Q: What chemical problem does the YHS domain protein from Flavobacteriaceae pose for a nanobody?

A: The site is built mostly of loops and mixes aromatic rings with charges of both signs. A binder has to cover greasy surface while finding partners for the polar groups it buries. All structures and binding effects here are computed from modelled complexes, not measured.

Q: The target sequence is: MWMSFEFYGQQEAIYNEQNGFIAKGYDVVSYFEKKPEKGIFNFKVNYKGAHLMFSSQVHLELFNSDPEKYFPQYGGWCAYAMAVSGQKVHVNPKTYEIRDAKLYLFYNRYFDNTYSKWLNENPEKLGLQADKYWDQIKNSL

The starting nanobody is: QVQLVESGGGLVQAGGSLRLSCAASGSTSSIYAMGWYRQAPGKQRELVAAIFSDGSTNYADSVKGRFTLSRDNAKNTVYLQMNSLKPEDTAVYYCNVDGPSEYWGQGTQVTVSS

Predicted starting complex, target first:
Amino acid sequence: MWMSFEFYGQQEAIYNEQNGFIAKGYDVVSYFEKKPEKGIFNFKVNYKGAHLMFSSQVHLELFNSDPEKYFPQYGGWCAYAMAVSGQKVHVNPKTYEIRDAKLYLFYNRYFDNTYSKWLNENPEKLGLQADKYWDQIKNSL
Amino acid sequence: QVQLVESGGGLVQAGGSLRLSCAASGSTSSIYAMGWYRQAPGKQRELVAAIFSDGSTNYADSVKGRFTLSRDNAKNTVYLQMNSLKPEDTAVYYCNVDGPSEYWGQGTQVTVSS
Repeated sequence: MWMSFEFYGQQEAIYNEQNGFIAKGYDVVSYFEKKPEKGIFNFKVNYKGAHLMFSSQVHLELFNSDPEKYFPQYGGWCAYAMAVSGQKVHVNPKTYEIRDAKLYLFYNRYFDNTYSKWLNENPEKLGLQADKYWDQIKNSL
Repeated sequence: QVQLVESGGGLVQAGGSLRLSCAASGSTSSIYAMGWYRQAPGKQRELVAAIFSDGSTNYADSVKGRFTLSRDNAKNTVYLQMNSLKPEDTAVYYCNVDGPSEYWGQGTQVTVSS
């Protein structure tokens, strides 16, 4: 017998791997070209225990040359939810922003578009708040 | 993990009322959104009502004024009070929770007879 609910919640992943991959398997480099594309199984990387896929060898090599440039903020969790409460919330990989050369991903489901909320509620201030919550999460490991 | 237990479905005459319950157990501090979806035969699953961690709610236009979503934080339970039921409300109703992952209940049948 493996888990209790409390024990299970304490095992929450640090990074958002939806369907086993960061950004639900989207190519994180492709966001910086403003053309988010799904990765393919042939071009995979394990970076600090997180799994990523890329749409091309070129993008895989770009990622490997500077992983922190392309890795999404807050482990790939919703930036808005991280900013307002430090909460890990899954994302729609098509809802994103590149801001100050950083990739942000957002929950956007069932008429709740958190990217719209982020834009309306001062993204620079929210980004600083999310940074603080994310640091707390990383330091609690 | 979150586990969802639904109850309150059944058969009711048009104009009647039902109250659905969904109790969430497990790590409820990870819940961002909790609510109800429904699916009639041959149709796509649709949002009925949802309540978000900030307390805000969304309702489908077809149920506004007739359905009321509420929550009991002490029991980690949401309720869907369904009044003035119509045959068009007949569907399987699913509880849903979104957080780090998404979770779905097994569904409860609501049948509204004329």

How are residues numbered?

A: Sequentially along each chain, not by an antibody scheme. Mutations are always in the binder, and each mutant is built on and compared with the reference, the best design so far.

Q: What does p.Asp98Glu do in CDR3?

A: It is expected to enhance affinity, and the mutant becomes the reference. Like aspartate, glutamate hydrogen-bonds to the target's His90 and Tyr107, packs against that tyrosine and forms a salt bridge with its Arg109. The partners are unchanged, so the extra methylene may simply let the carboxylate reach them more comfortably.

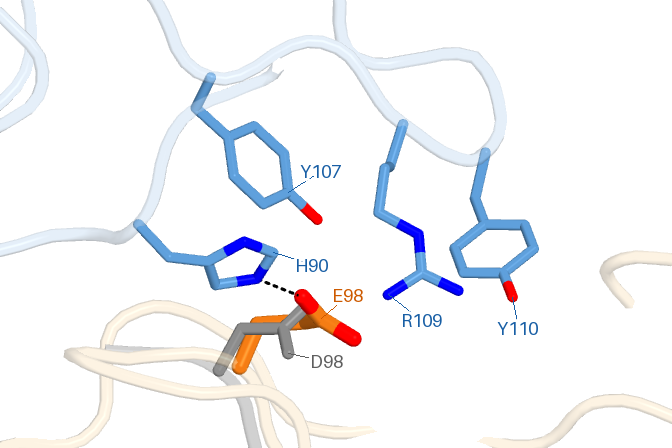
The p.Asp98Glu site with target His90, Tyr107, Arg109 and Tyr110, with the old side chain gray, the new one orange and target residues blue. These views use one predicted model apiece and draw its polar contacts as dashes; the text goes by what most predictions agree on, which may be fewer bonds.

Q: And p.Ala33Val in CDR1?

A: The mutant is predicted to bind worse. Alanine has no steady contact, whereas valine rests against the target's Tyr110. The binder's Tyr37, Ala50 and Asn58 gain contacts too, so the contacts leave the loss unexplained.

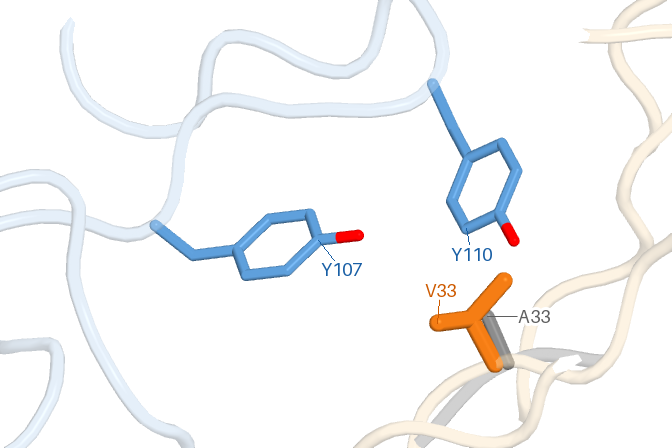
The p.Ala33Val site with target Tyr107 and Tyr110.

Q: What about p.Ser27Ile and p.Tyr32Lys in CDR1, with p.Glu98Arg and p.Pro100Lys in CDR3?

A: The modelled interaction gets much weaker, and no reliable pose emerges. In the reference, Tyr32 lies against the target's Val89 and Tyr107 and hydrogen-bonds to its Asp112, while Pro100 meets its Trp77. Replacing Glu98 with a cation beside the target's Arg109 plausibly causes repulsion, but no single mutation can be blamed.

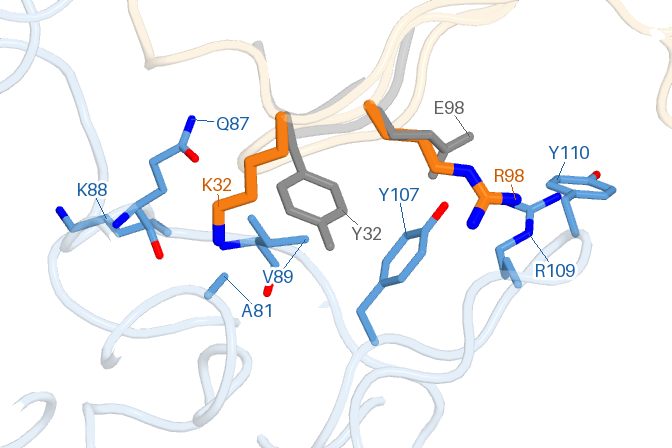
The p.Tyr32Lys and p.Glu98Arg side chains laid onto the reference pose, near target Val89, Tyr107 and Arg109.

Q: How does p.Asn58Tyr in CDR2 fare?

A: Its predicted effect is negative. Asparagine only grazes the target's Tyr110 and Phe111, while tyrosine packs against Phe111. Pairing rings looks attractive, but here the added contact does not pay.

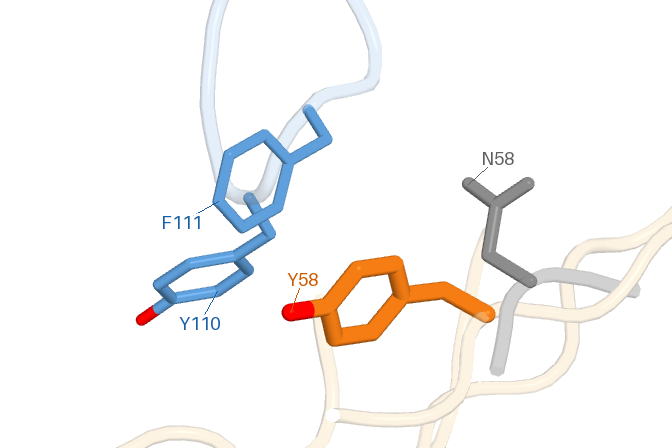
The p.Asn58Tyr site with target Tyr110 and Phe111.

Q: What happens with p.Ile31Lys in CDR1?

A: It is predicted to weaken binding greatly. The backbone of Ile31 hydrogen-bonds to the target's Gln87, but the mutant docks differently, with lysine against the target's Tyr8. Lysine has the same backbone, so the cause presumably lies in its charge or shape.

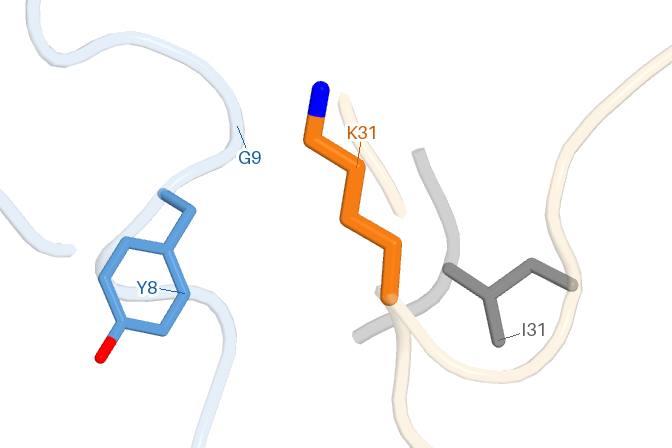
The p.Ile31Lys site near target Tyr8 and Gly9, with the old binder laid onto the new pose.

Q: Take p.Ser30Lys and p.Tyr32Lys in CDR1, plus p.Gly99Ser and p.Pro100Arg in CDR3.

A: This mutant is predicted to bind far worse and has no dependable pose. It loses the binder's Tyr32 ring and alters Gly99, which pairs backbone to backbone with the target's His90. Adding cations near the target's Lys88 may also hurt, though these effects cannot be separated.

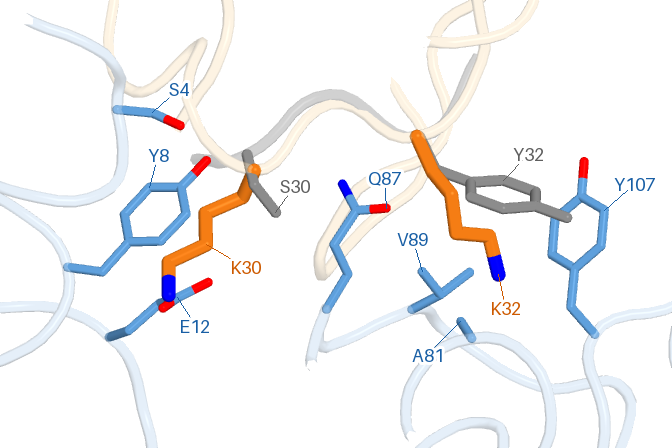
The p.Tyr32Lys and p.Ser30Lys side chains laid onto the reference pose, near target Glu12, Gln87, Val89 and Tyr107.

Q: What of p.Ser30Arg, p.Phe52Leu, p.Asn58Tyr and p.Pro100Ala, spanning all three CDRs?

A: The modelled interaction gets stronger, and this becomes the reference. The pose shifts, and Arg30, unlike the loosely touching serine, packs on the target's Gln87 and hydrogen-bonds to it and to the Ser85 backbone. Leu52 keeps phenylalanine's contact with the target's Asp112 and adds Phe111, where Tyr58 now both packs and bonds to the backbone. Ala100 still meets the target's Trp77 and gains a backbone bond with its Lys88, plausibly because alanine has the amide hydrogen that proline lacks.

The binder's Ile31 and Ser53 lose their bonds to the target's Gln87. Credit belongs to the whole set, and since Tyr58 alone is unfavorable, its value may depend on its neighbors.

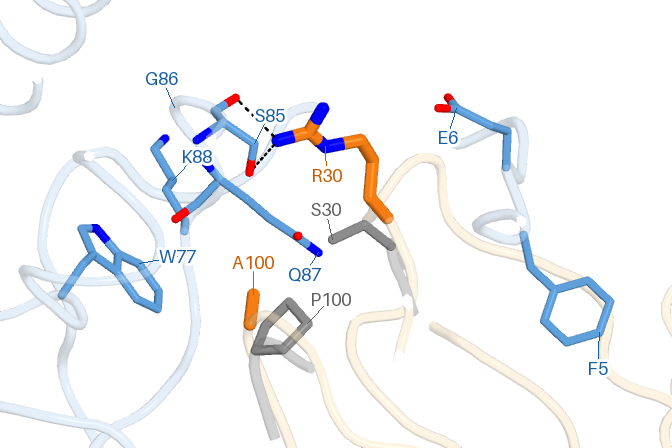
The p.Pro100Ala and p.Ser30Arg sites with target Trp77, Ser85, Gln87 and Lys88.

Q: What does p.Glu98Trp do in CDR3?

A: It is expected to reduce affinity sharply. The hydrogen bond to the target's His90 and the salt bridge to its Arg109 vanish, and the binder docks elsewhere, with tryptophan against target residues including Phe21 and Phe41. A bulky neutral ring seems a poor substitute for the carboxylate.

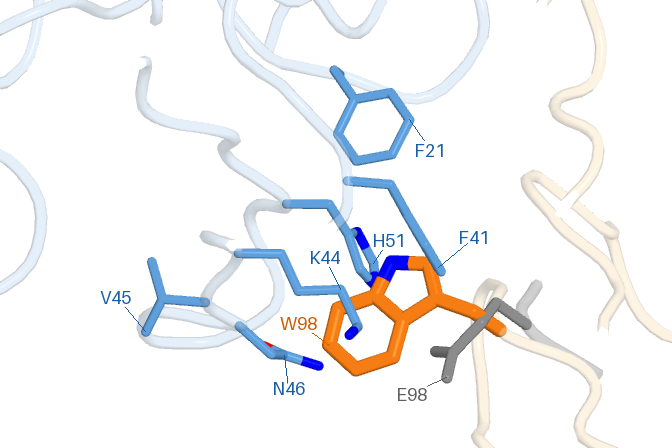
The p.Glu98Trp site near target Phe21, Phe41, Lys44 and His51, with the old binder laid onto the new pose.

Q: And p.Glu102Tyr, further along CDR3?

A: The predicted effect is strongly negative. Glutamate forms a salt bridge with the target's Arg109, whereas tyrosine merely brushes it and His90. The pose shifts and the binder's Tyr58 loses its hydrogen bond. That arginine apparently favors an acid here as well.

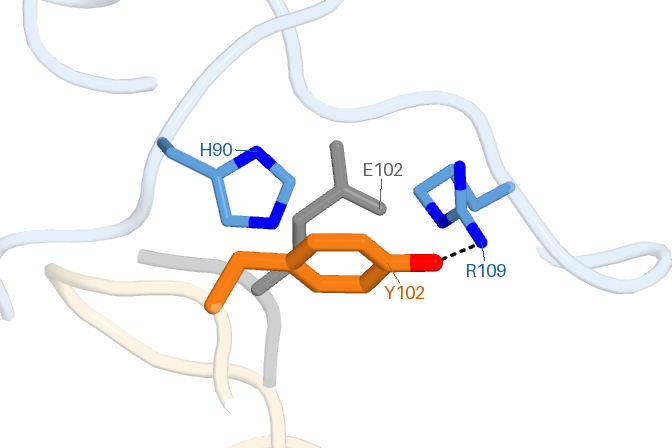
The p.Glu102Tyr site with target His90 and Arg109.

Q: How about p.Thr28Asp in CDR1?

A: The mutant is predicted to bind much worse. Threonine packs against the target's Phe7 and hydrogen-bonds to its Gln10 backbone. Aspartate instead sits close to the target's Glu12, and repulsion between the acids probably drives the accompanying shift, which costs the binder's Arg30 and Tyr32 hydrogen bonds.

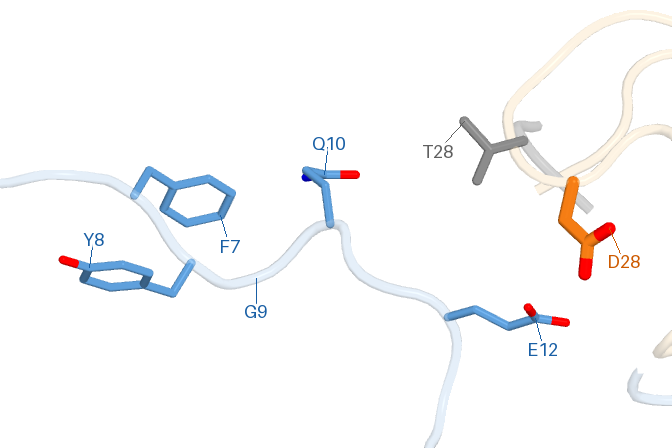
The p.Thr28Asp site with target Phe7, Gln10 and Glu12.

Q: Consider p.Gly26Asp, p.Ser27Thr and p.Ala33Arg in CDR1, with p.Gly99Leu in CDR3.

A: Together they are predicted to weaken binding severely, leaving no trustworthy pose. The binder's Gly26 and Ser27 hardly reach the target's Phe7, but Ala33 rests on its Phe111 and Gly99 pairs with its His90. Large side chains may crowd those close contacts, although the culprit is not isolated.

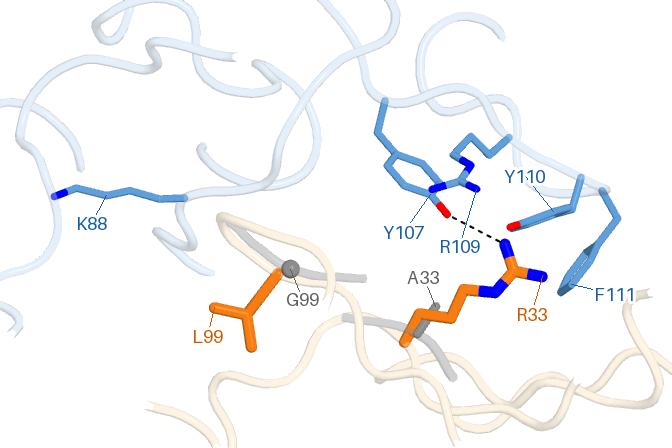
The p.Gly99Leu and p.Ala33Arg sites with target Lys88, Tyr107, Arg109 and Phe111.

Q: What follows from p.Tyr32Pro in CDR1?

A: The modelled interaction gets far weaker, with no convincing pose. Tyrosine packs against the target's Gln87, Val89, Tyr107 and Asp112, and hydrogen-bonds to that aspartate. Proline offers neither the aromatic surface nor the hydroxyl, and may also distort the loop.

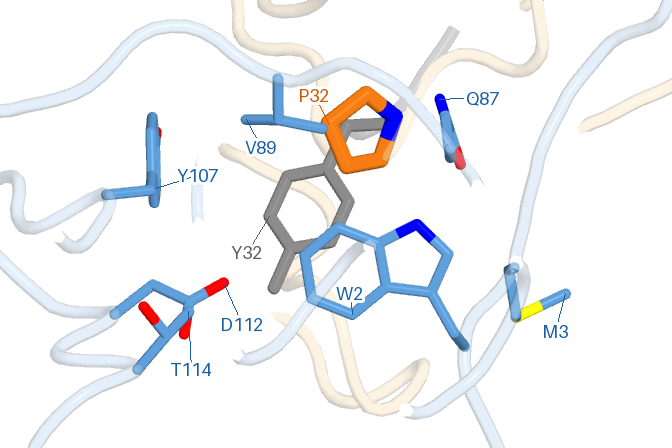
The p.Tyr32Pro site with target Gln87, Val89, Tyr107 and Asp112.

Q: And p.Ser29Asn in the same loop?

A: Predicted binding is about unchanged, so the reference stays. Serine touches and hydrogen-bonds to the target's Glu12, while asparagine finds no steady partner in a shifted pose. That bond therefore seems dispensable.

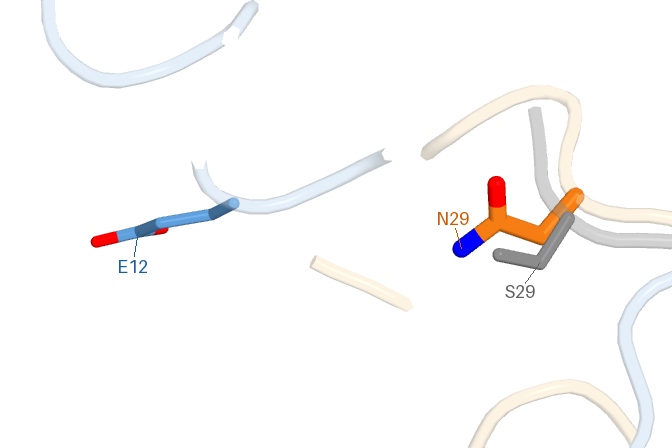
The p.Ser29Asn site with target Glu12.

Q: What about p.Ile31Phe, p.Tyr32Ile, p.Ala50Val and p.Gly99Asn, across the three CDRs?

A: The combination is expected to reduce affinity. Phe31 finds no steady contact. Ile32 still packs on the target's Val89 and Tyr107 but cannot hydrogen-bond to its Asp112. Val50, in CDR2, meets the target's Tyr110 instead of Phe111, and Asn99 keeps the backbone bond to its His90. The pose shifts and the binder's Arg30 loses contacts, so several causes are possible.

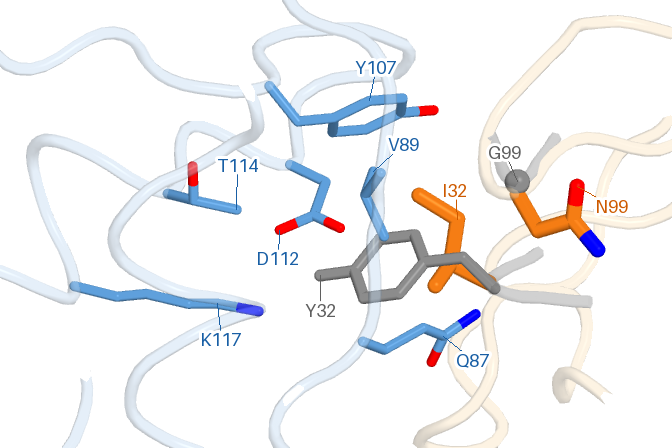
The p.Tyr32Ile and p.Gly99Asn sites with target Gln87, Val89, Tyr107 and Asp112.

Q: How do p.Thr28Ile, p.Arg30Ser, p.Leu52Phe and p.Ala100Thr fare together?

A: Their predicted effect is heavily negative. In a shifted pose, Ile28 loses threonine's hold on the target's Phe7 and Gln10, and Ser30 only skims its Gln87 and Lys88. Phe52 no longer packs on the target's Phe111, while Thr100 touches its Trp77 and Lys88 without the backbone bond. The damage may be spread over all three loops.

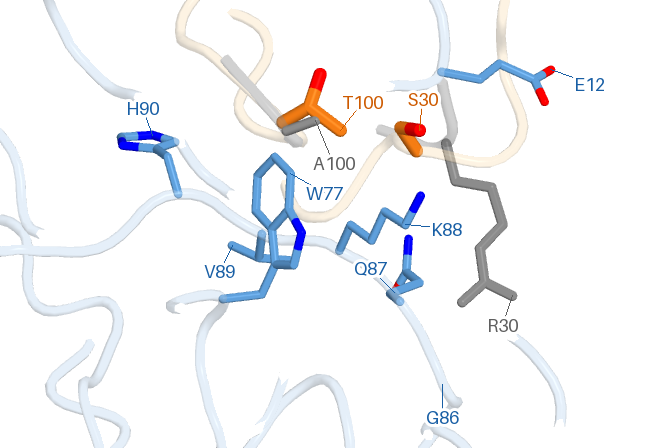
The p.Ala100Thr and p.Arg30Ser sites with target Trp77, Gln87 and Lys88.

Q: Take p.Thr28Asn and p.Ile31Met in CDR1, with p.Leu52Tyr and p.Gly55Met in CDR2.

A: This mutant is predicted to bind far worse. Asn28 has no steady contact, and Tyr52 keeps the target's Asp112 but loses its Phe111. The methionines add no contacts, and as the pose shifts the binder's Arg30 loses its bond to the target's Ser85. Losing Thr28 is again a suspect, though not the only one.

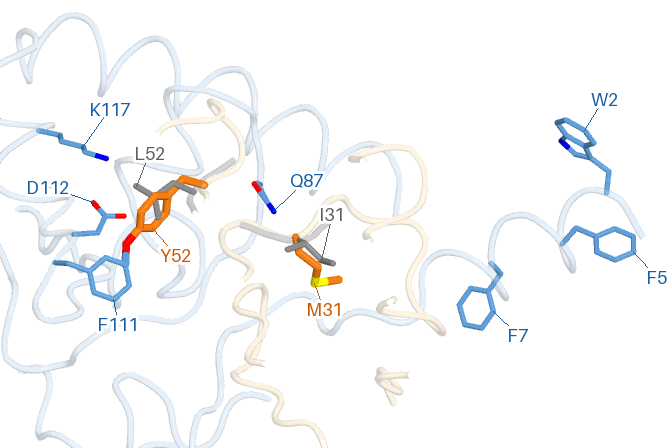
The p.Leu52Tyr and p.Ile31Met sites with target Gln87, Phe111 and Asp112.

Q: What does p.Ile51Tyr do in CDR2?

A: It is predicted to weaken binding. Neither side chain steadily touches the target, yet the binder's Ala33 loses its packing, and Tyr58 its hydrogen bond, with the target's Phe111. The larger ring may disturb the structure supporting them.

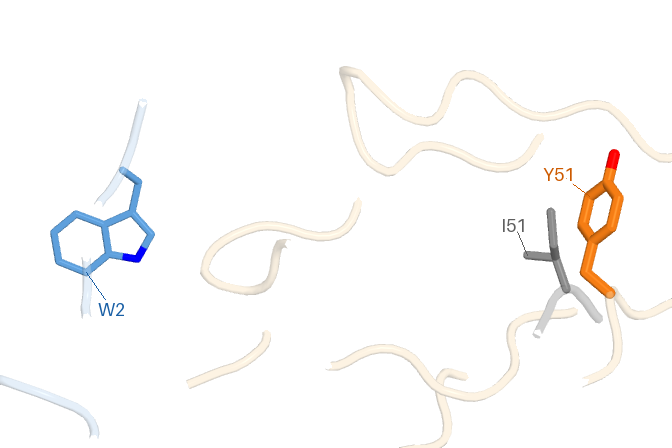
The p.Ile51Tyr site with target Trp2.

Q: And p.Glu98Ser in CDR3?

A: The modelled interaction gets weaker. Serine keeps the hydrogen bond to the target's His90 and the packing on its Tyr107, but not the salt bridge to its Arg109. The binder's Tyr58 also loses its hydrogen bond. Polarity seems to replace only part of what the acid provides.

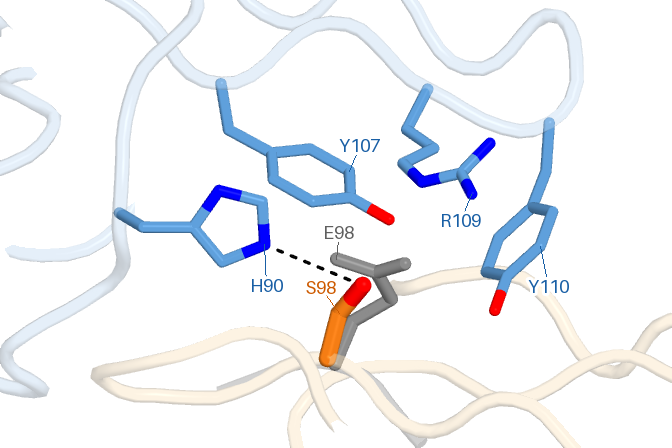
The p.Glu98Ser site with target His90, Tyr107, Arg109 and Tyr110.

Q: Which design comes out best?

A: The one carrying p.Ser30Arg, p.Phe52Leu, p.Asn58Tyr, p.Asp98Glu and p.Pro100Ala. It is predicted to bind far better than the start, with a confidently modelled interface.

Its sequence is: QVQLVESGGGLVQAGGSLRLSCAASGSTSRIYAMGWYRQAPGKQRELVAAILSDGSTYYADSVKGRFTLSRDNAKNTVYLQMNSLKPEDTAVYYCNVEGASEYWGQGTQVTVSS

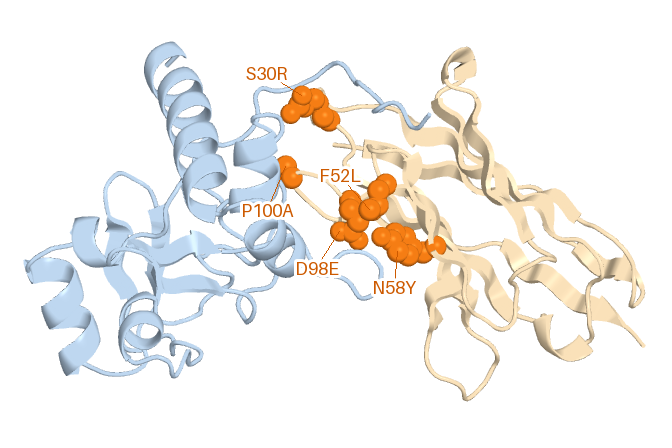
The final complex, with the target pale blue, the binder pale orange and side chains that differ from the start as orange spheres.

Q: What does this target want from a binder?

A: The predictions favor acids at binder positions 98 and 102 facing the target's Arg109, with glutamate preferred at 98. They favor Tyr32 for its ring and its hydrogen bond to the target's Asp112, and Thr28 beside the target's Phe7 and Gln10. The binder's Gly99 and Ala100 pair with the target's backbone, while Ala33, Leu47, Ala50, Leu52 and Tyr58 surround its Phe111. Arg30, Leu52, Tyr58 and Ala100 are supported only as a group, and position 29 tolerates asparagine.

They disfavor removing either acid, placing an acid at 28 near the target's Glu12, and putting lysine at 31 or proline at 32. Extra bulk at 33 or 51 is also predicted to weaken binding, even where, as at 33, it adds contacts.